Designing a minibinder for a Pseudoalteromonas helix-turn-helix protein

This site mixes nonpolar side chains with charged and polar groups. A binder must cover the first kind while leaving the second in contact with water or a suitable partner. The target is a helix-turn-helix domain containing protein from Pseudoalteromonas, and the binder has 70 residues.

Target sequence: MQKDSKEVFETIRVLYGFKNLTELSIYFEKNGNWAAQMAKKGSIPFPQCVQASIEKKVSMDWLLFSESKPVFDRKALINEVKEGLYESHELGILPELNEDRLVTTSAIIVKRIEKMQH

Starting binder: SAEDILRTIRELARYAKRQVPSEEDARDILKTFRSAAKRVGDGDERRRVEAAIRRLEALFKRLIEEAKRQ

Predicted complex (target, then binder):
Amino acid sequence: MQKDSKEVFETIRVLYGFKNLTELSIYFEKNGNWAAQMAKKGSIPFPQCVQASIEKKVSMDWLLFSESKPVFDRKALINEVKEGLYESHELGILPELNEDRLVTTSAIIVKRIEKMQH
Amino acid sequence: SAEDILRTIRELARYAKRQVPSEEDARDILKTFRSAAKRVGDGDERRRVEAAIRRLEALFKRLIEEAKRQ
């Protein structure tokens, strides 16, 4: 889903470590109010995203779009994986696993998923 | 670096085909790429980047004109 202007500016601010939008504006050689005014108008700073993509080695998609990544807490994700393993057993796909092994296996899988997230 | 610039150009080319940039944004984007190209020290790499920028500019012009005719 495409980010709105405020989200794009916040992404850039955090990426560069700026304290506020004024510092961001000055870095990009604009007046100190530029970023706030752009965000208020809903304007996307495409040229500054290009510069950020080059300088910080991030993709334009990461800057401009909210990936539709489910934001799960760790416990909820482990439980969902565990339930999937139960279902696989009921369908005859996997042999029965005891509860301790199901929980441990689910945690290992979630740990691998978390490594994908930077 | 030249490779970072070329990657970003390819991303912008794909994005522009889905959502045509305004004339103002296209102008500003190209200016940003040209400024970045000046910082490429190697002459052969800089020429590659500049050629890619020219191709992107032609693409932007074509897409913007097509959008106006529709």
């Amino acid at each position: 889903m495409q980010k709105d202007s405020k989200e794009v500016f916040e992404t850039i601010r955090v990426l560069y470590g700026f304290k506020n939008l004024t510092e961001l504006s000055i870095y990009f050689e604009k007046n100190g109010n530029w970023a706030a005014q752009m965000a208020k108008k809903g304007s996307i700073p495409f040229p500054q995203c290009v510069q950020a993509s080059i300088e910080k080695k991030v993709s334009m998609d990461w800057l401009l779009f909210s990936e539709s990544k489910p934001v799960f807490d760790r416990k909820a994700l482990i439980n969902e994986v565990k339930e999937g393993l139960y279902e696989s057993h009921e369908l005859g796909i996997l042999p029965e696993l005891n509860e301790d092994r199901l929980v441990t296996t689910s945690a290992i899988i979630v740990k691998r998923i978390e490594k994908m997230q930077h | 670096s030249a490779e970072d610039i070329l990657r970003t150009i390819r991303e912008l080319a794909r994005y522009a085909k889905r959502q045509v940039p305004s004339e103002e944004d296209a102008r500003d984007i190209l200016k940003t790429f040209r400024s970045a190209a000046k910082r490429v020290g190697d002459g052969d790499e800089r020429r590659r980047v500049e050629a890619a920028i020219r191709r992107l500019e032609a693409l932007f012009k074509r897409l913007i004109e097509e959008a106006k005719r529709q």

At the outset, binder helix 1 lies along the target's Ile54, Met60 and Phe65, helix 2 covers Phe46, Pro47 and Gln51, and both meet Val50. Each variant is compared with the template, the best design so far. Every effect rests on a model's assessment of the interface, so structures and outcomes alike are computed, not measured.

What does Y15N do in helix 1? Prediction: Computed binding goes down. The binder's Tyr15 rests against the target's Phe46 and Phe65, whereas asparagine hydrogen-bonds to Asp61. Binder Gln19 also gains a hydrogen bond to target Gln2, but these polar links apparently cannot replace the nonpolar packing.

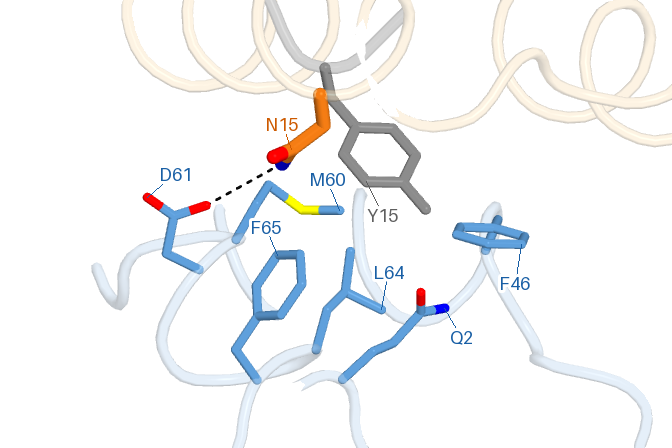
Y15N near the target's Phe46, Asp61 and Phe65, with the old side chain gray, the new one orange and target residues blue. Here and below, any dashes link polar atoms that lie close in one sampled model; the description keeps to bonds found in a majority of the models.

How does D25E fare in helix 2? Prediction: Computed binding is essentially unchanged, and the template stays. Aspartate only grazes the target's Phe46, and glutamate merely brushes Ile44, Phe46 and Pro47, so the added length seems to offer little.

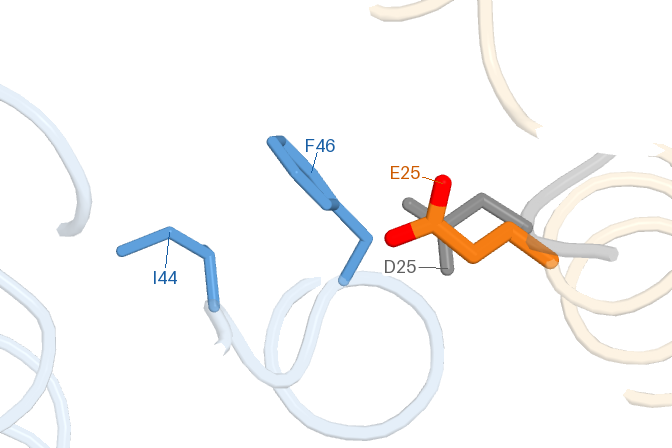
D25E beside the target's Ile44 and Phe46.

What happens with T8E and Y15S together? Prediction: Computed binding drops sharply. The binder's Thr8 normally nestles among the target's Val50, Ile54 and Met60 and hydrogen-bonds to Ser53. The variant cannot be placed reliably. Burying a charge at position 8 and losing the ring at 15 could both contribute.

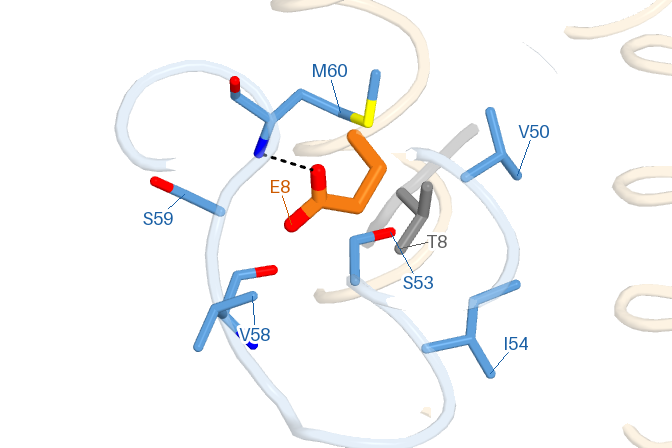
T8E among the target's Val50, Ser53, Ile54 and Met60.

What follows from E11Y in helix 1? Prediction: Computed binding holds about level, so the template stands. Glutamate lies against the target's Ser59 and Met60 and bonds to the Met60 backbone. Tyrosine contacts Met60, Asp61 and Leu64 and hydrogen-bonds to Asp61. Binder Leu12 and Tyr15 lose contact with target Met60 and Phe65 respectively, perhaps cancelling any gain.

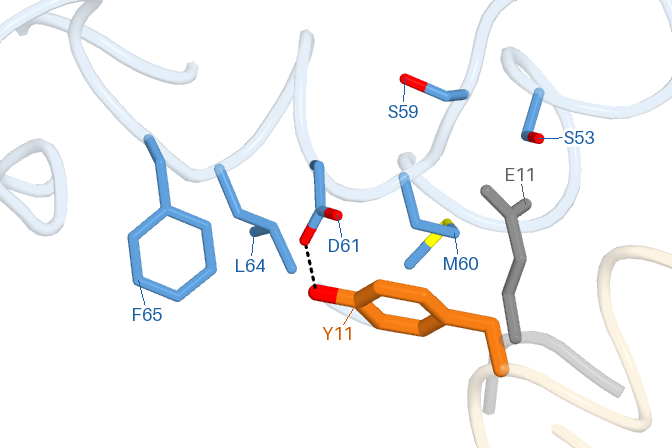
E11Y near the target's Ser59, Met60, Asp61 and Leu64.

How does the design respond to D25F? Prediction: This is a much poorer predicted binder. Aspartate hardly meets the target's Phe46, and the variant has no dependable pose, so contacts cannot explain the result. Since glutamate is tolerated, the ring's bulk or lack of charge may be responsible.

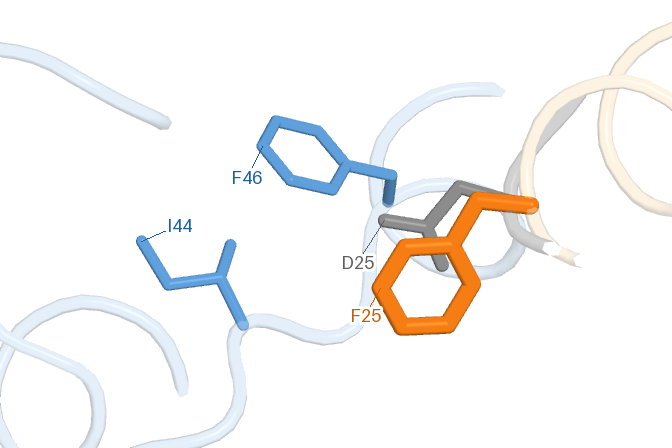
D25F beside the target's Ile44 and Phe46.

What about Y15L with D28E? Prediction: Computed binding goes up, and this variant becomes the template. The binder's Leu15 keeps the target's Phe65 but gives up Phe46, while Glu28 touches Pro47 as aspartate did. These contacts do not explain the gain, and neither substitution can be credited alone.

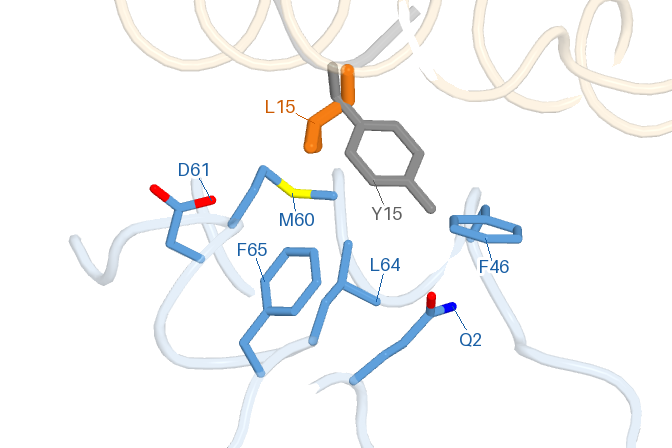
Y15L near the target's Phe46, Met60 and Phe65.

What is the effect of A36P in helix 2? Prediction: Computed binding falls. Proline meets the target's Ile54 more fully than alanine does, but binder Ile5, Thr8 and Leu12 lose contact with target Ile54, Val50 and Met60 respectively. Proline lacks the backbone NH that helices use for hydrogen bonding, so it may distort the fit.

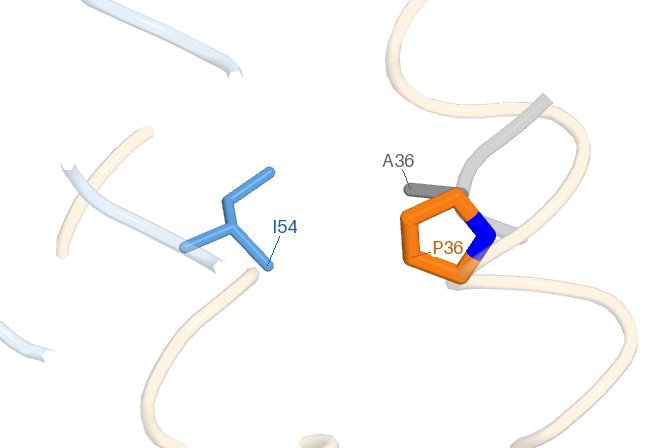
A36P next to the target's Ile54.

What does L12I do in helix 1? Prediction: It gives a better predicted binder and the new template. Isoleucine keeps the target's Val50 but leaves Met60. Binder Gln19 now reaches target Phe46, Asp25 reaches Pro47, and Glu28 forms a salt bridge with Lys30, although binder Ile29 and Thr32 lose some packing. The gain may come from the interface settling differently.

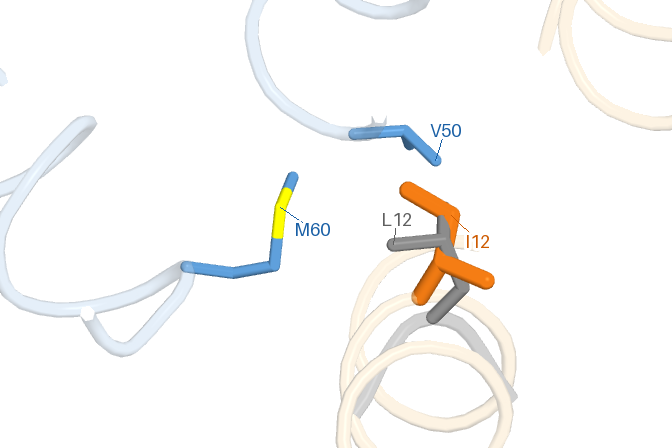
L12I with the target's Val50 and Met60.

How does I29L fare in helix 2? Prediction: Computed binding goes down. Isoleucine sits on the target's Pro47 and Val50, while leucine contacts Phe46 instead. Other contacts shift both ways, with binder Gln19 and Asp25 losing their new packing. The two side chains are isomers, so shape probably matters here.

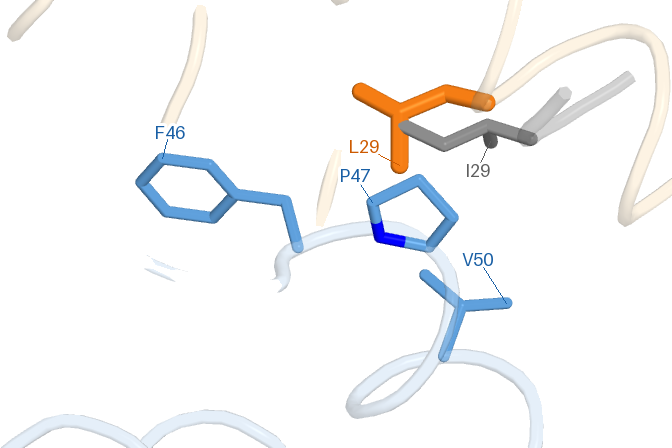
I29L near the target's Phe46, Pro47 and Val50.

What comes of combining L15Y and E28N? Prediction: The result is a far poorer predicted binder. Tyrosine keeps the target's Phe65 but trades Met60 for Leu64. Asparagine stays on Pro47 without glutamate's salt bridge to Lys30 or hydrogen bond to Gln48. Losing those links is a plausible cause, though tyrosine may share the blame.

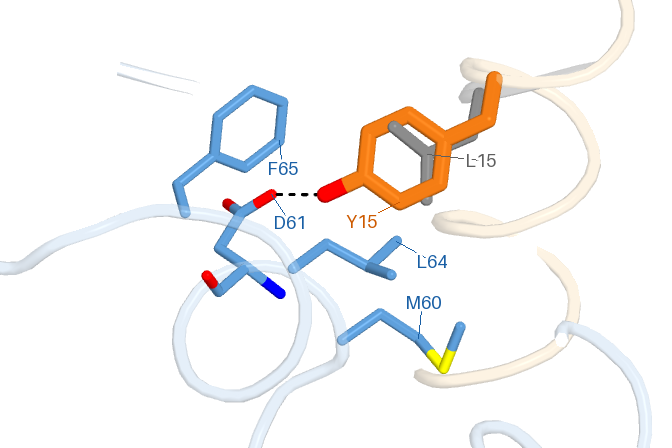
L15Y near the target's Met60, Leu64 and Phe65.

What happens with R7Q and E28K? Prediction: Computed binding falls steeply. The binder's Arg7 hydrogen-bonds to the target's Ser53 and the Val58 backbone, whereas the shorter glutamine finds no lasting partner. Binder Lys28 still touches target Pro47 but puts a positive charge near Lys30, replacing attraction with likely repulsion. Either substitution could be costly.

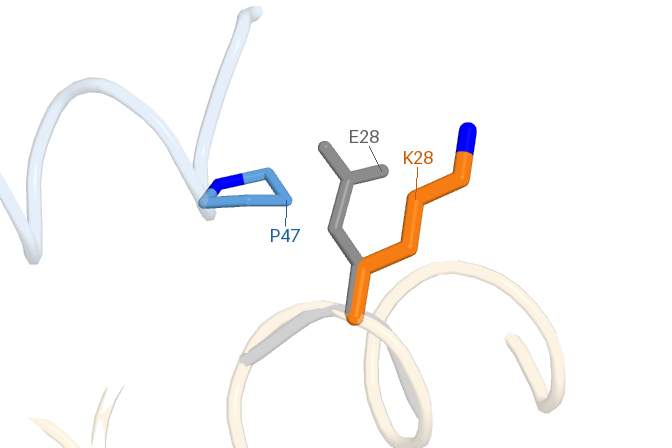
E28K beside the target's Pro47, with the old binder laid onto the new pose.

How does D4I affect helix 1? Prediction: Computed binding rises, and the substitution joins the template. Aspartate forms a salt bridge with the target's Lys57, while isoleucine lies against both Ile54 and Lys57. Lysine has a long nonpolar stem, and covering it along with Ile54 seems worth more than the ion pair.

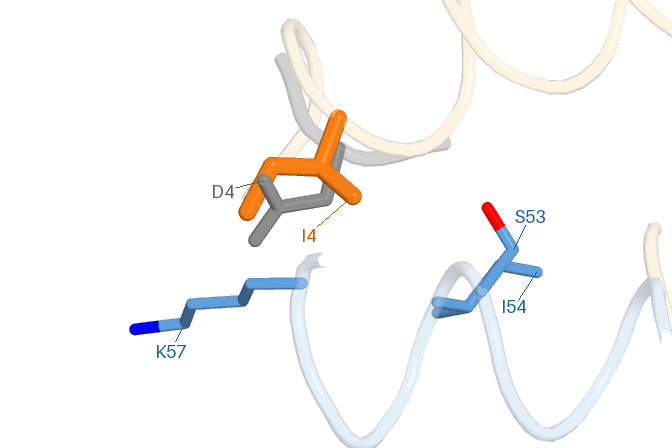
D4I near the target's Ser53, Ile54 and Lys57.

What about I29V together with T32S? Prediction: Computed binding goes down a long way. Valine keeps the target's Pro47 and Val50 but misses Phe46, which isoleucine reaches in this template. Serine loses threonine's contact with Gln51 and only skims Pro47 and Val50. Each substitution removes a methyl group, and together they probably leave the interface underfilled.

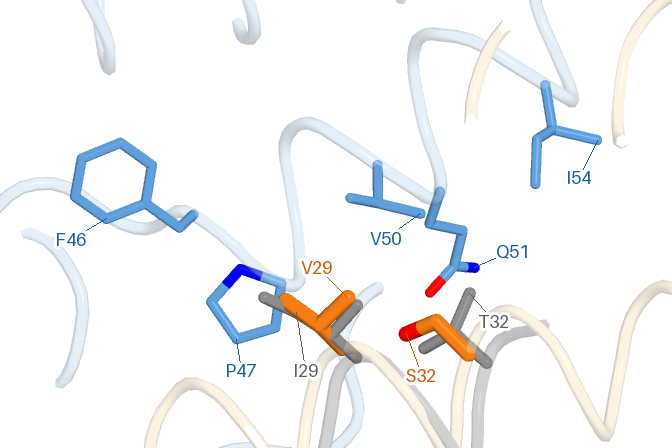
I29V and T32S near the target's Phe46, Pro47, Val50 and Gln51.

What does I29F do? Prediction: It makes a much poorer predicted binder. Isoleucine fits against the target's Phe46, Pro47 and Val50, but with phenylalanine the model finds no trustworthy arrangement. The ring may be too large for a spot where even leucine fares worse.

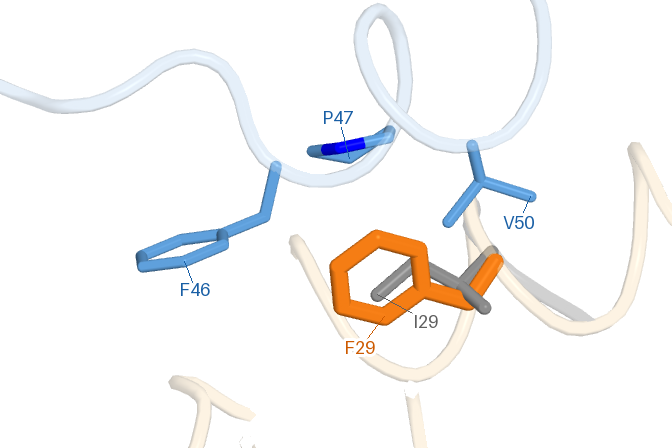
I29F near the target's Phe46, Pro47 and Val50, with the variant laid onto the earlier design's pose.

How do I12M and T32I fare together? Prediction: The variant is a better predicted binder and becomes the template. The binder's Met12 keeps the target's Val50, Ile32 adds Pro47 to the existing Gln51 contact, and Leu15 extends to Leu64. Broader nonpolar coverage may explain the gain, but the two effects cannot be separated.

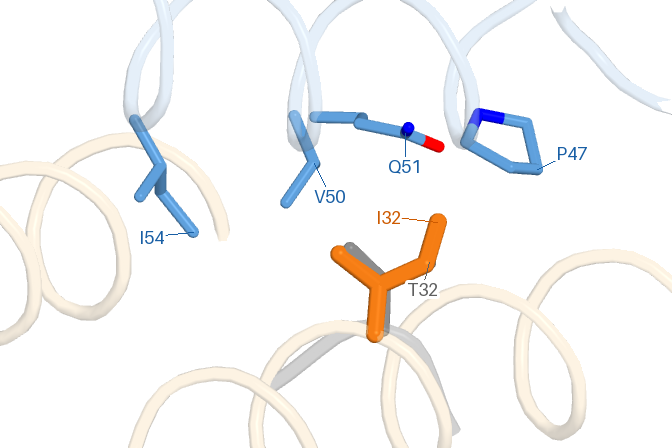
T32I near the target's Pro47, Val50 and Gln51.

What follows from A36H? Prediction: Computed binding barely moves, and the template is kept. Alanine now rests on the target's Ile54, as does histidine, and binder Ile29 regains target Phe46. This position appears to have room for a larger side chain without rewarding it.

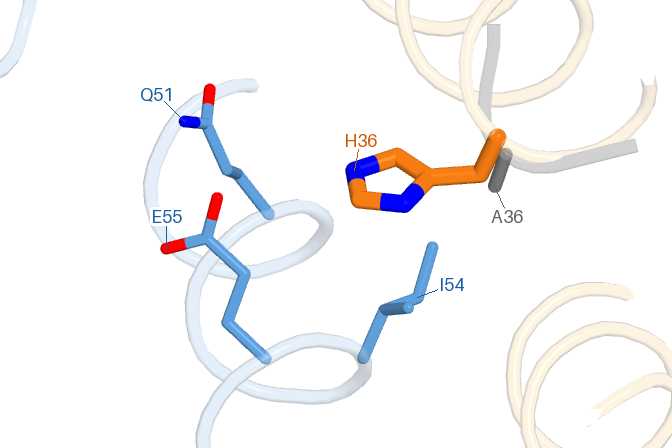
A36H near the target's Gln51, Ile54 and Glu55.

The best design carries D4I, L12M, Y15L, D28E and T32I. It is a far better predicted binder than the start, with a confidently modelled interface.

Final binder: SAEIILRTIREMARLAKRQVPSEEDAREILKIFRSAAKRVGDGDERRRVEAAIRRLEALFKRLIEEAKRQ

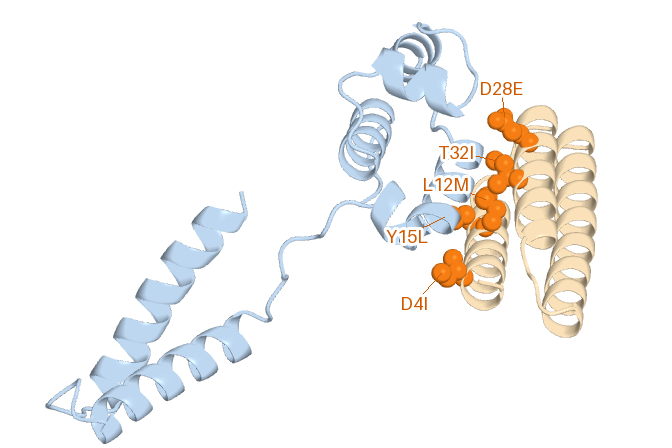
The final complex, with the target pale blue, the binder pale orange and side chains that differ from the start as orange spheres.

The predictions favor well-fitted, medium-sized nonpolar side chains at this site. On binder helix 1, Ile4 covers the target's Ile54 and Lys57, Met12 meets Val50, and Leu15 covers Met60, Leu64 and Phe65. On helix 2, Ile29 sits on the target's Pro47 and Val50, Ile32 spans Pro47 and Gln51, and the untested Phe33 covers Val50 and Ile54. Support is most direct for isoleucine at 4 and 29, since the choices at 12, 15 and 32 arrive in paired substitutions.

Polar groups complete the modelled interface. Binder Arg7 and Thr8 hydrogen-bond to target Ser53, with Thr8 also packing among nonpolar residues. Binder Arg14 pairs with target Asp61, and Glu28 with Lys30 and Gln48. Binder positions 11, 25 and 36 allow some variation.

The predictions argue against asparagine at binder position 15, phenylalanine at 25 or 29, leucine at 29 and proline at 36. Paired substitutions also suggest avoiding glutamine at 7, a charge at 8, loss of the negative charge at 28, and smaller side chains at 29 and 32.